# Mutation by Mutation: A Minibinder on an ATRX-like Protein

The surface this binder covers is greasy in the middle and positively charged around it. Much of it comes from a long helix near the target's C-terminus, lined with Phe, Met, Leu and Ala and dotted with Lys and Arg. A short strand region and a second helix complete the site. The target is the transcriptional regulator ATRX-like isoform X2 from the beetle Dendroctonus ponderosae, and the sequence shown may be just one domain of it.

Target sequence: MIGANNRFVHLLLKVLICKNCYHFNTSGEFKKDEDGSELYCRWCGQGGQVLCCSSCEFVFCKRCIKNNFGVKKFKEIRNSDDWSCFRCHPEQLSSLRASCAEFMEYYRTELAYKMIRLFL

The binder is a 64-residue minibinder with three helices.

Starting binder: QEEDIAEAIMMLSEDEIIMIINLFYYYENGEQEGDDEDDEERERIRNRLEAIIRRLMRFLQRAQ

Predicted starting complex, target first:
């Protein structure tokens, strides 16, 4: 999930994600539990061990939280009674969004060349 | 020409650049799989990219 494969931008979270994460987020597979919580991690689309937002229907898996924030942050969230997720409180993403913004600015400088080569 | 295209690209909104990044990356990396279903998806993506480019070119003409 890290490195050269994280060149897609998550449409909602505005962070860099891998190809598989992008595929899930564009596939339309957003089934919900009977209690209204989503079944699959909103970051990567995988099921398994998820942490539920206390404010909305989104869930986020253990792996995504560990990989993007580390084990210490994961334990803080797991031990919290009342965690609001990255949609509800996006300030938790500030460092990751800054990295994504830098990538997007770089991409703008390369995009004219890509368009010329492909379409003009 | 190239300067006009670069100028228009710098005027894209954040959401517009995000969509273009994802579509281009997906288009470029999808060529090597060779699956028939992938061919249809790649053509759909190409059509979306062309529509974006045409809109950018019209926007440039209006700015002149």
């Amino acid at each position: 999930m890290i490195g050269a494969n994280n060149r897609f931008v998550h449409l909602l979270l505005k962070v860099l994600i891998c190809k598989n994460c992008y595929h899930f987020n564009t596939s339309g597979e957003f089934k919900k539990d009977e209690d209204g919580s989503e079944l699959y991690c909103r970051w990567c689309g995988q099921g398994g061990q998820v942490l539920c937002c206390s404010s909305c229907e989104f869930v986020f898996c253990k792996r995504c939280i560990k990989n993007n924030f580390g084990v210490k942050k994961f334990k803080e969230i797991r031990n919290s009674d009342d965690w609001s997720c990255f949609r509800c409180h996006p300030e938790q993403l500030s460092s990751l969004r800054a990295s994504c913004a830098e990538f997007m600015e770089y991409y703008r400088t390369e995009l004219a060349y890509k368009m010329i080569r492909l379409f003009l | 020409q190239e300067e006009d295209i670069a100028e228009a690209i710098m005027m894209l909104s954040e959401d517009e650049i995000i969509m273009i990044i994802n579509l281009f990356y997906y288009y470029e990396n999808g060529e090597q799989e060779g699956d028939d279903e992938d061919d249809e998806e790649r053509e759909r993506i190409r059509n979306r990219l062309e529509a974006i480019i045409r809109r950018l070119m019209r926007f440039l003409q209006r700015a002149q």

All structures and binding effects here come from a prediction model; none was measured in a laboratory.

In the starting model, binder residues Ile17, Ile18, Ile20, Ile21 and Phe24 on helix 2 cover the greasy stretch from Phe103 to Leu118 of the target. Glu14 and Asp15 pair with the target's Lys14, and Glu28 pairs with its Lys114. Helix 1 adds Ile5 and Ile9, and helix 3 adds Ile53 and Leu56. Each round below tests one or two mutations against the parent, meaning the best design so far.

## 1. I18F and F24I

Q: Thinking about I18F together with F24I on helix 2 for the binder. Worth it?

A: Probably not; binding is predicted to fall. In the parent, Ile18 touches the target's Val9, Lys14 and Met104, while Phe24 covers Leu111, Lys114, Met115 and Leu118. The model can't place either replacement with confidence, so there are no new contacts to explain the drop, and the pair can't be split into a guilty and an innocent half. The parent stays.

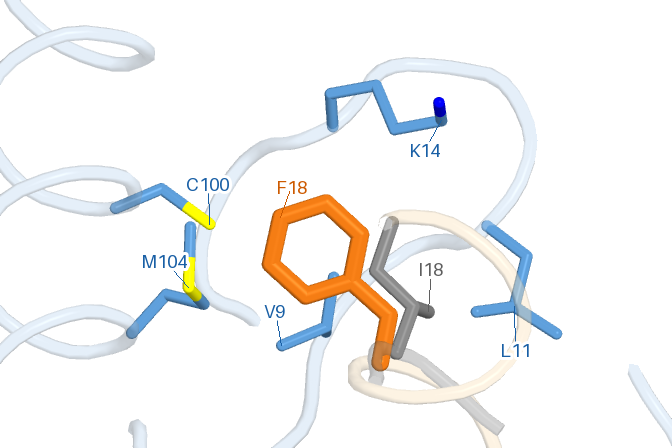
I18F beside target residues Val9, Leu11, Lys14, Cys100 and Met104, with the old side chain in gray, the new one in orange and the target in blue. Throughout, dashed lines are the polar contacts of just the one model drawn; some don't hold up in repeat predictions, and the text doesn't count them.

## 2. I5M and M19R

Q: Would I5M on helix 1 plus M19R on helix 2 be a step backward for this binder?

A: No, a step forward: binding is predicted to improve. Ile5 sits against the target's Ala112, and Met5 reaches Met115 as well. Met19 had no steady partner, whereas Arg19 lies against Leu11. Nearby, Ile20 gains Met115, Phe24 gains Tyr107, and the backbone of Tyr25 hydrogen-bonds to Tyr107, though Glu14 loses its salt bridge with Lys14. Methionine's longer side chain may help it span two greasy neighbors, but the mutations came together and share the credit. This design becomes the parent.

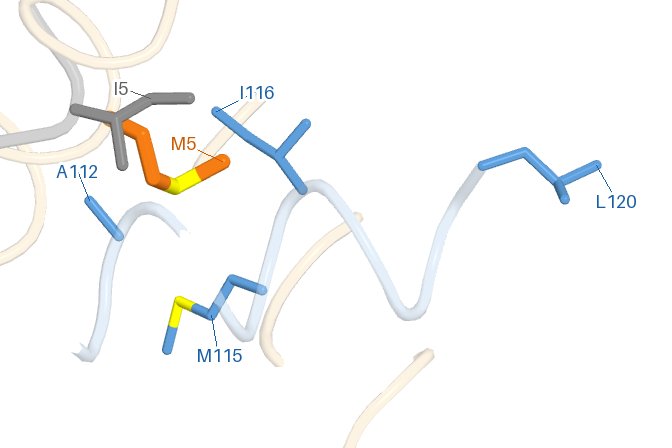
I5M beside target residues Ala112, Met115, Ile116 and Leu120.

## 3. D15A

Q: Can you tell me whether D15A, at the start of helix 2, improves or worsens binding to the target?

A: Neither; it looks neutral in the prediction. Asp15 forms a salt bridge with the target's Lys14, and Ala15 gives that up for a faint brush with Leu11. Meanwhile the binder's Glu14 picks up a salt bridge with the same lysine. That probably explains the balance: one acid stands in for the other. The parent is unchanged.

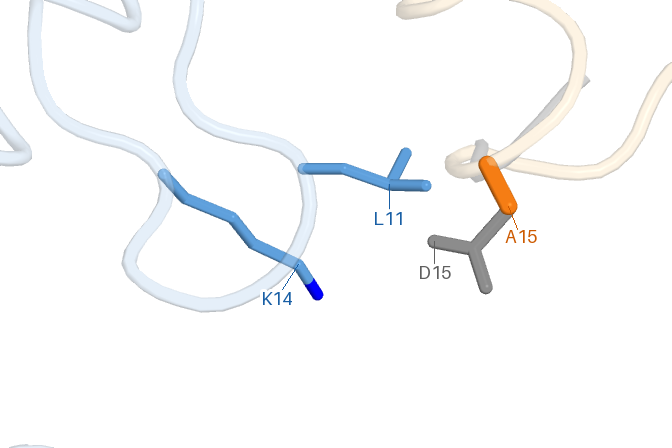
D15A beside target residues Leu11 and Lys14.

## 4. N22E

Q: I was wondering whether you might tell me if the N22E change, in the middle of helix 2, makes this binder a weaker binder of the target.

A: Not weaker; much stronger, in fact, according to the prediction. Asn22 rests on the target's Phe8 and Tyr22, and its side chain hydrogen-bonds to the backbone of Val9. Glu22 keeps both aromatic neighbors but trades that hydrogen bond for one to Tyr22. On helix 1, Ile9 regains its contact with Arg108, including a backbone hydrogen bond, and Met5 moves from Ala112 to Ile116. Glu2 loses Tyr113, and Ile20 loses Met115. A likely reason for the gain is that a charged acid makes a strong hydrogen-bonding partner for a tyrosine. N22E is carried forward.

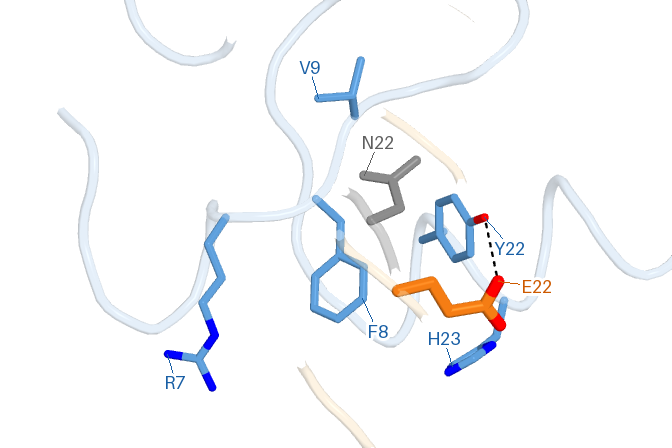
N22E beside target residues Arg7, Phe8, Val9, Tyr22 and His23.

## 5. Q1M and L12I

Q: How does Q1M at the N-terminus, combined with L12I in the first loop, look for binding?

A: Poor; binding is predicted to deteriorate sharply. The listed contacts hardly say why. Residue 1 has no steady target partner before or after, and residue 12 keeps its backbone hydrogen bond to the target's Arg108. Elsewhere, Glu14 gains a salt bridge with Lys14, while Arg46 loses a hydrogen bond to the backbone of Leu118. That loss may contribute, but it seems small beside the size of the drop, and the two mutations can't be separated. The parent stays.

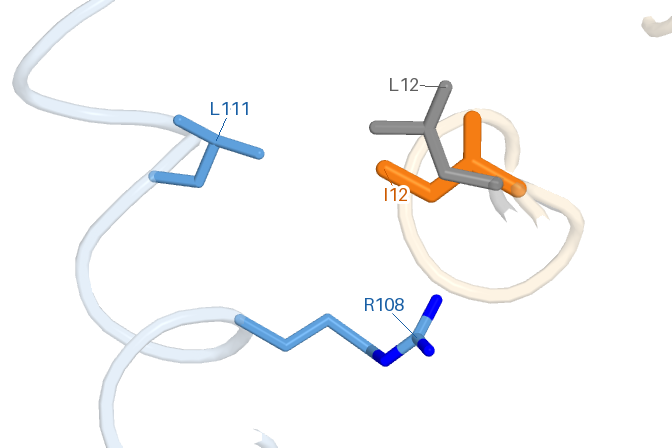
L12I beside target residues Arg108 and Leu111.

## 6. I21M

Q: Thinking about I21M on helix 2 for the binder. Worth it?

A: Probably not; binding is predicted to fall. Ile21 nestles against the target's Phe103 and Tyr107. Met21 keeps both and adds Val9, and Tyr26 gains Lys19, while Leu49 on helix 3 loses Met115. So more contacts don't mean a better design here. Perhaps the longer, floppier methionine suits this spot less well than the compact isoleucine. The parent is unchanged.

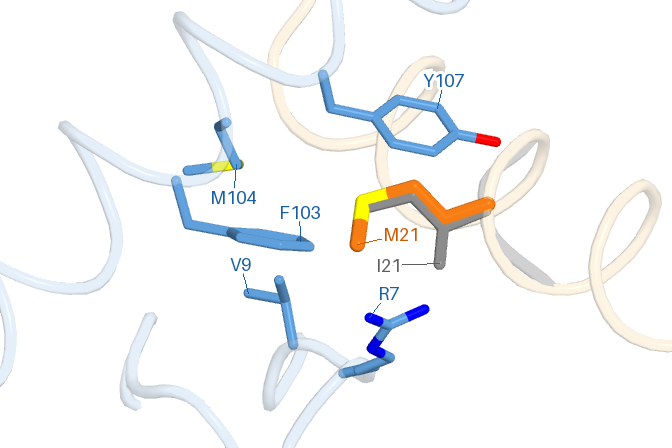
I21M beside target residues Arg7, Val9, Phe103, Met104 and Tyr107.

## 7. I53V

Q: Would I53V on helix 3 be a step backward for this binder?

A: No, more like standing still: predicted binding is about the same. Ile53 leans on the target's Met115. Val53 does too, and also touches Phe119. Met5 regains Ala112 and Glu14 settles against Lys14, while Leu49 lets go of Met115. Valine is only slightly smaller than isoleucine and just as greasy, which probably explains the small effect. The parent stays.

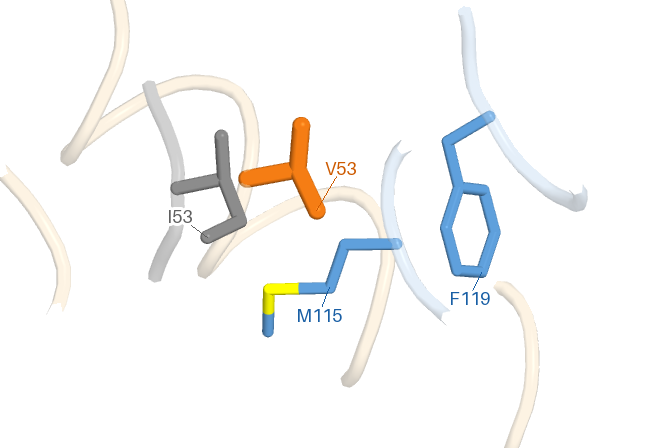
I53V beside target residues Met115 and Phe119.

## 8. I53Y

Q: Can you tell me whether I53Y, at that same helix 3 position, improves or worsens binding to the target?

A: Improves it, the model predicts. Where the parent's Ile53 meets only Met115 on the target, Tyr53 meets Met115 and Phe119. Valine touched the same two residues without a gain, so the contact list alone isn't the answer; tyrosine's larger, aromatic side chain probably is. Ile52 also gains Met115, Met5 gains Ala112 and Glu14 gains Lys14, against the loss of Met10 from Arg108 and Leu49 from Met115. I53Y joins the parent.

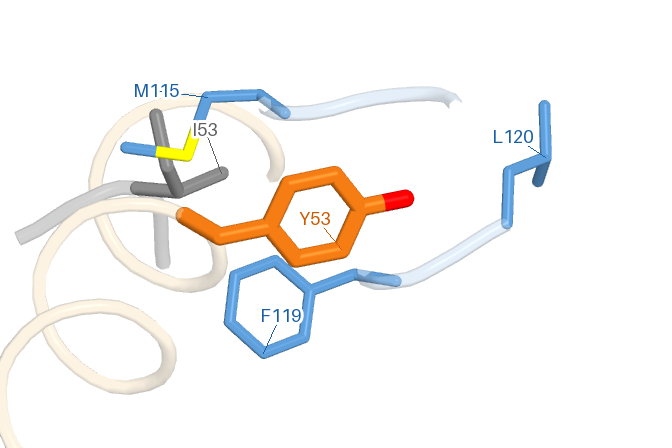
I53Y beside target residues Met115, Phe119 and Leu120.

## 9. A6F

Q: I was wondering whether you might tell me if the A6F change on helix 1 makes this binder a weaker binder of the target.

A: Not weaker, just equivalent, by prediction. Ala6 only grazes the target's Ala112, whereas Phe6 lies firmly against Ala112 and Thr109. Met10 also gains Arg108, and Arg19 gains Leu11. The contacts don't show why this extra coverage brings no benefit; one possibility is that a bulky greasy ring gains little beside a polar threonine and a small alanine. The parent is unchanged.

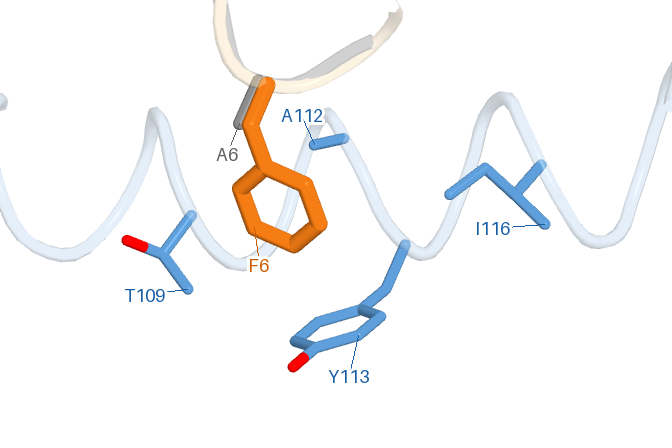
A6F beside target residues Thr109, Ala112, Tyr113 and Ile116.

## 10. I17A

Q: How does I17A, near the start of helix 2, look for binding?

A: Poor; binding is predicted to deteriorate badly. Ile17 sits against the target's Met104 and Arg108, and Ala17 scarcely reaches either. Some neighbors lose ground too: Glu14 leaves Met104, Ile18 leaves Lys14 and Phe24 leaves Leu118. Met10 gains Arg108 and Ile21 gains Met104, evidently not enough to compensate. The simplest reading is that alanine is too small to fill the space isoleucine occupied. The parent stays.

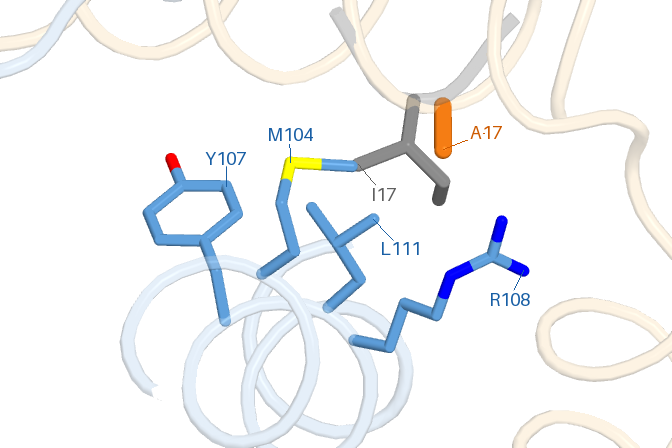
I17A beside target residues Met104, Tyr107, Arg108 and Leu111.

## 11. S13I

Q: Thinking about S13I, in the loop between helices 1 and 2, for the binder. Worth it?

A: Probably not; binding is predicted to fall a long way. Ser13 has only a marginal contact with the target's Arg108, so little is lost directly. The model has no confident placement for Ile13, which leaves the contacts unable to explain the result. A large greasy side chain may simply suit this loop less well than a small polar one. The parent is unchanged.

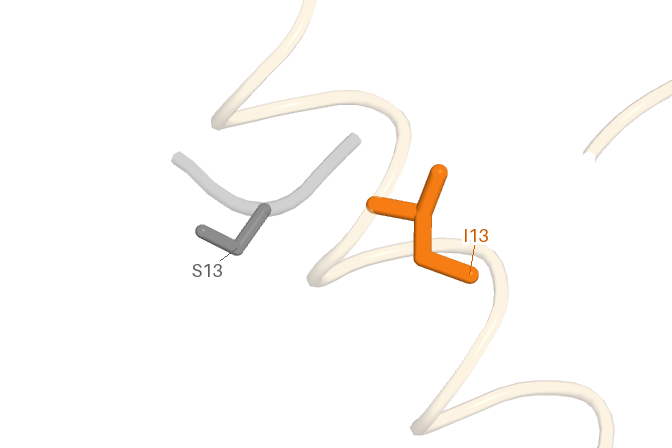
S13I laid onto the earlier design's pose, with no target residue close enough to be drawn.

## 12. I9V

Q: Would I9V on helix 1 be a step backward for this binder?

A: No, more like standing still, with predicted binding about the same. Ile9 touches the target's Arg108, Leu111 and Ala112, and its backbone hydrogen-bonds to Arg108. Val9 does all of this too, and Arg19 gains Leu11. The swap trims a little size and keeps the greasy character, which likely accounts for the tie. The parent stays.

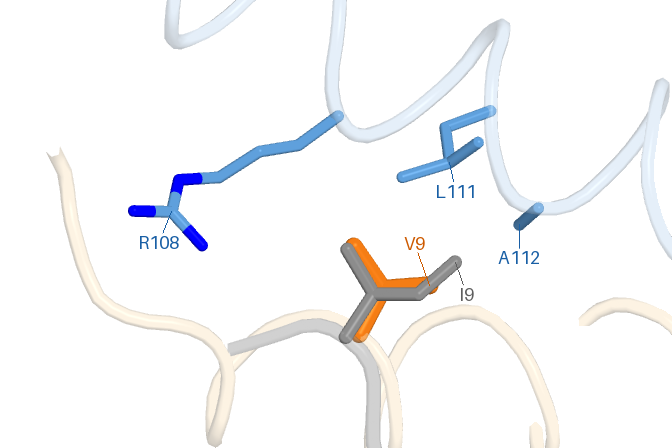
I9V beside target residues Arg108, Leu111 and Ala112.

## 13. E22L

Q: Can you tell me whether E22L, on helix 2, improves or worsens binding to the target?

A: Worsens it, and by a large margin in the prediction. Leu22 still covers the target's Phe8 and Tyr22, but the hydrogen bond Glu22 made to Tyr22 is gone. Ile18 also loses Leu11, while Glu14 exchanges simple contact with Lys14 for a salt bridge. Since the greasy contacts survive, the missing polar, charged group is the likely culprit. The parent is unchanged.

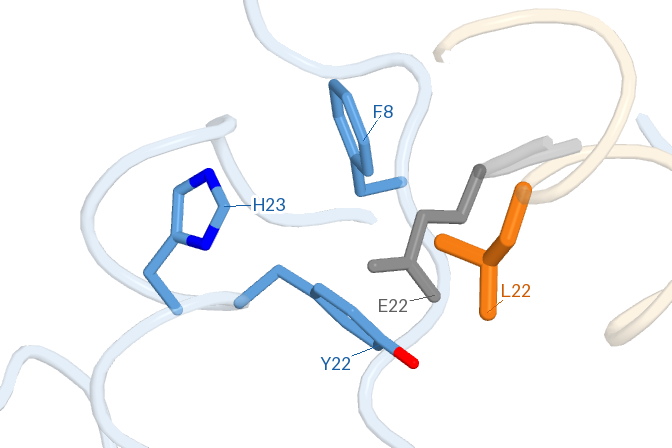
E22L beside target residues Phe8, Tyr22 and His23.

## 14. I18M

Q: I was wondering whether you might tell me if the I18M change on helix 2 makes this binder a weaker binder of the target.

A: Yes, a much weaker binder, the model predicts. Ile18 touches the target's Val9, Leu11, Lys14 and Met104. Met18 keeps Val9 and Met104, adds Tyr22, and loses Leu11 and Lys14. Around it, Ile17 and Glu14 both lose Met104. Lys14 swaps its salt bridge with Asp15 for one with Glu14, Met10 gains Arg108 and Ile21 gains Phe8. Methionine's longer, more flexible shape probably fits this crowded spot poorly. The parent stays.

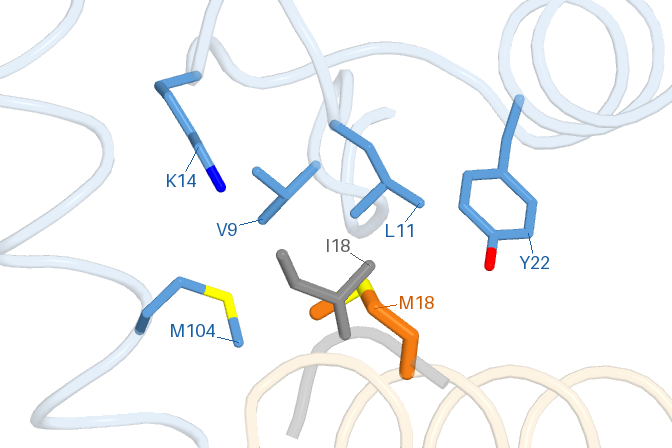
I18M beside target residues Val9, Leu11, Lys14, Tyr22 and Met104.

## 15. I17A and I21M

Q: How does I17A paired with I21M, both on helix 2, look for binding?

A: Poor; binding is predicted to deteriorate badly. Ala17 is left with faint contacts to the target's Met104, Arg108 and Leu111. Met21 keeps Phe103 and Tyr107 and adds Met104. Glu14 loses Met104 and Ile18 loses Lys14, while Met10 gains Arg108. I17A alone gave a similarly large drop, so lost bulk at position 17 probably accounts for much of this one; I21M alone was also unfavorable, though on an earlier parent. The parent is unchanged.

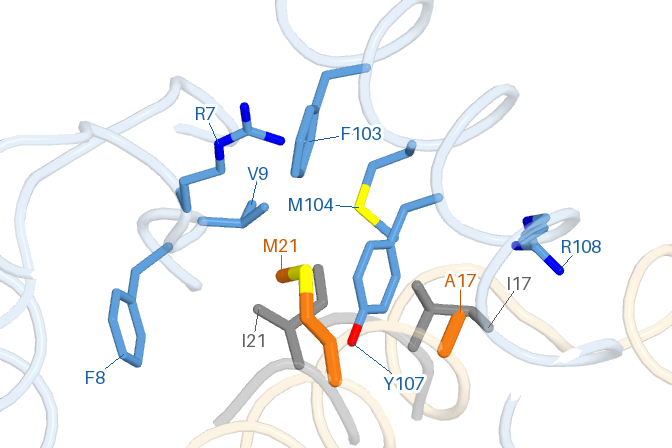
I17A and I21M beside target residues Arg7, Phe8, Val9, Phe103, Met104, Tyr107 and Arg108.

## 16. I18F and Y53G

Q: Thinking about I18F on helix 2 with Y53G on helix 3 for the binder. Worth it?

A: Probably not; a large fall in binding is predicted. The parent's Ile18 covers the target's Val9, Leu11, Lys14 and Met104, and its Tyr53 covers Met115 and Phe119. Neither replacement gets a reliable position in the model. Glycine has no side chain to offer Met115 or Phe119, which likely hurts, but the share owed to each mutation is unknown. The parent stays.

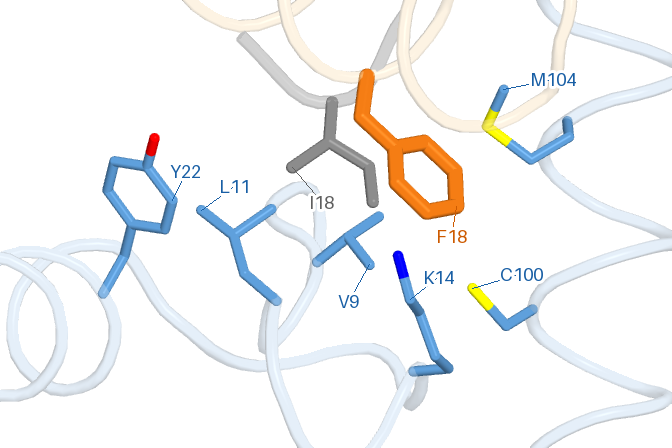
I18F beside target residues Val9, Leu11, Lys14, Tyr22, Cys100 and Met104.

## 17. I21A and Y27H

Q: Would I21A plus Y27H, both on helix 2, be a step backward for this binder?

A: Yes, binding is predicted to worsen greatly. Ala21 keeps the target's Tyr107 and touches Leu111, but loses Phe103. His27 still meets Leu118, as Tyr27 did. Glu14 loses Lys14 and Met104, and Ile18 loses Lys14; in return Met10 gains Arg108, Ile17 gains Leu111 and Glu28 gains contact with Lys114. Shrinking residue 21 probably leaves Phe103 poorly covered, though a contribution from Y27H can't be excluded. The parent is unchanged.

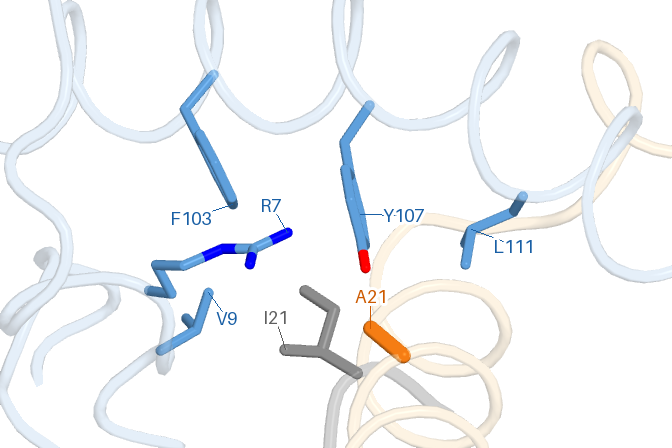
I21A beside target residues Arg7, Val9, Phe103, Tyr107 and Leu111.

## 18. I9V and D15A

Q: Can you tell me whether I9V and D15A together improve or worsen binding to the target?

A: Neither; the pair looks neutral in the prediction. Val9 keeps every contact Ile9 had with the target's Arg108, Leu111 and Ala112, including the backbone hydrogen bond. Ala15 has no steady partner, but Glu14 again forms a salt bridge with Lys14. Met10 gains Arg108 and Tyr26 gains Lys19. Each mutation was also neutral alone, probably because the greasy contact and the charge pairing both survive. The parent stays.

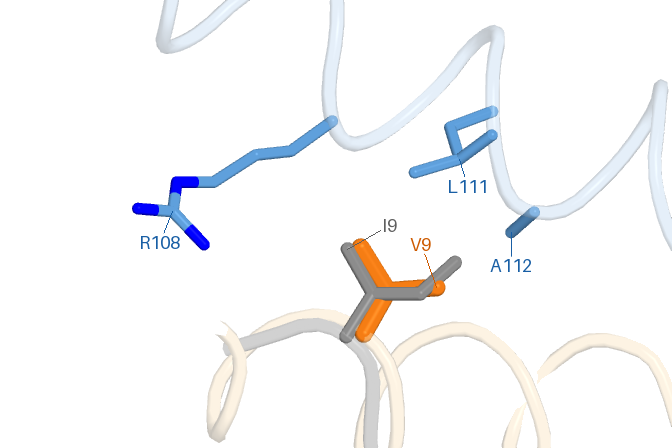
I9V beside target residues Arg108, Leu111 and Ala112.

## The best design

The best design is the one from round 8, carrying I5M, M19R, N22E and I53Y. It is predicted to bind far better than the start, with a confidently modelled interface.

Final binder: QEEDMAEAIMMLSEDEIIRIIELFYYYENGEQEGDDEDDEERERIRNRLEAIYRRLMRFLQRAQ

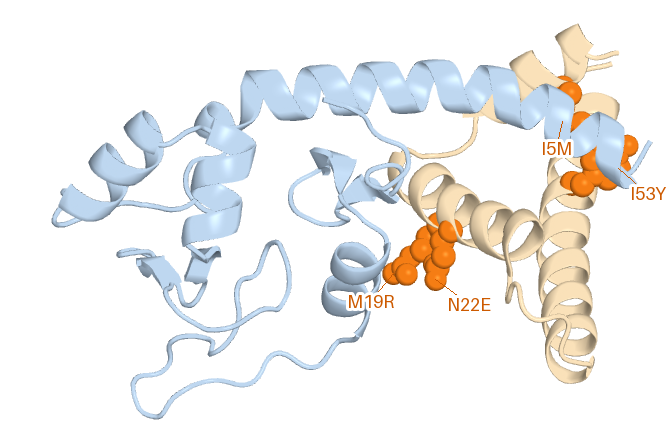
The whole final complex, with the target in pale blue, the binder in pale orange and the side chains that differ from the start as orange spheres.

## What this target wants from a binder

The predictions favor a greasy, well-fitted helix 2. Position 17 needs bulk to cover the target's Met104 and Arg108, since alanine costs a lot. Positions 18 and 21 favor isoleucine: methionine was worse at both, and the other replacements there, Phe18 and Ala21, lost only in company with a second mutation.

Position 22 wants an acid. Glutamate beside Phe8 and Tyr22 is predicted to beat asparagine by a wide margin, and leucine loses heavily despite touching the same two residues. Greasy contact isn't enough there.

Position 53 favors a large aromatic side chain against Met115 and Phe119. Tyrosine improves on isoleucine, while valine merely matches it. Position 9 needs a greasy residue near Arg108, Leu111 and Ala112, and valine serves as well as isoleucine.

Lys14 calls for a nearby negative charge, but Asp15 is dispensable in the model while Glu14 is there to take over. Met5 and Arg19 came as a favorable pair, so their separate worth is unknown.

The predictions advise against a bulky greasy residue at loop position 13, and give no reward for filling position 6 with phenylalanine. Caution is also sensible at position 12, where the only change tested came with another and lost badly. Above all, extra contacts are a poor guide by themselves: several losing designs gained some.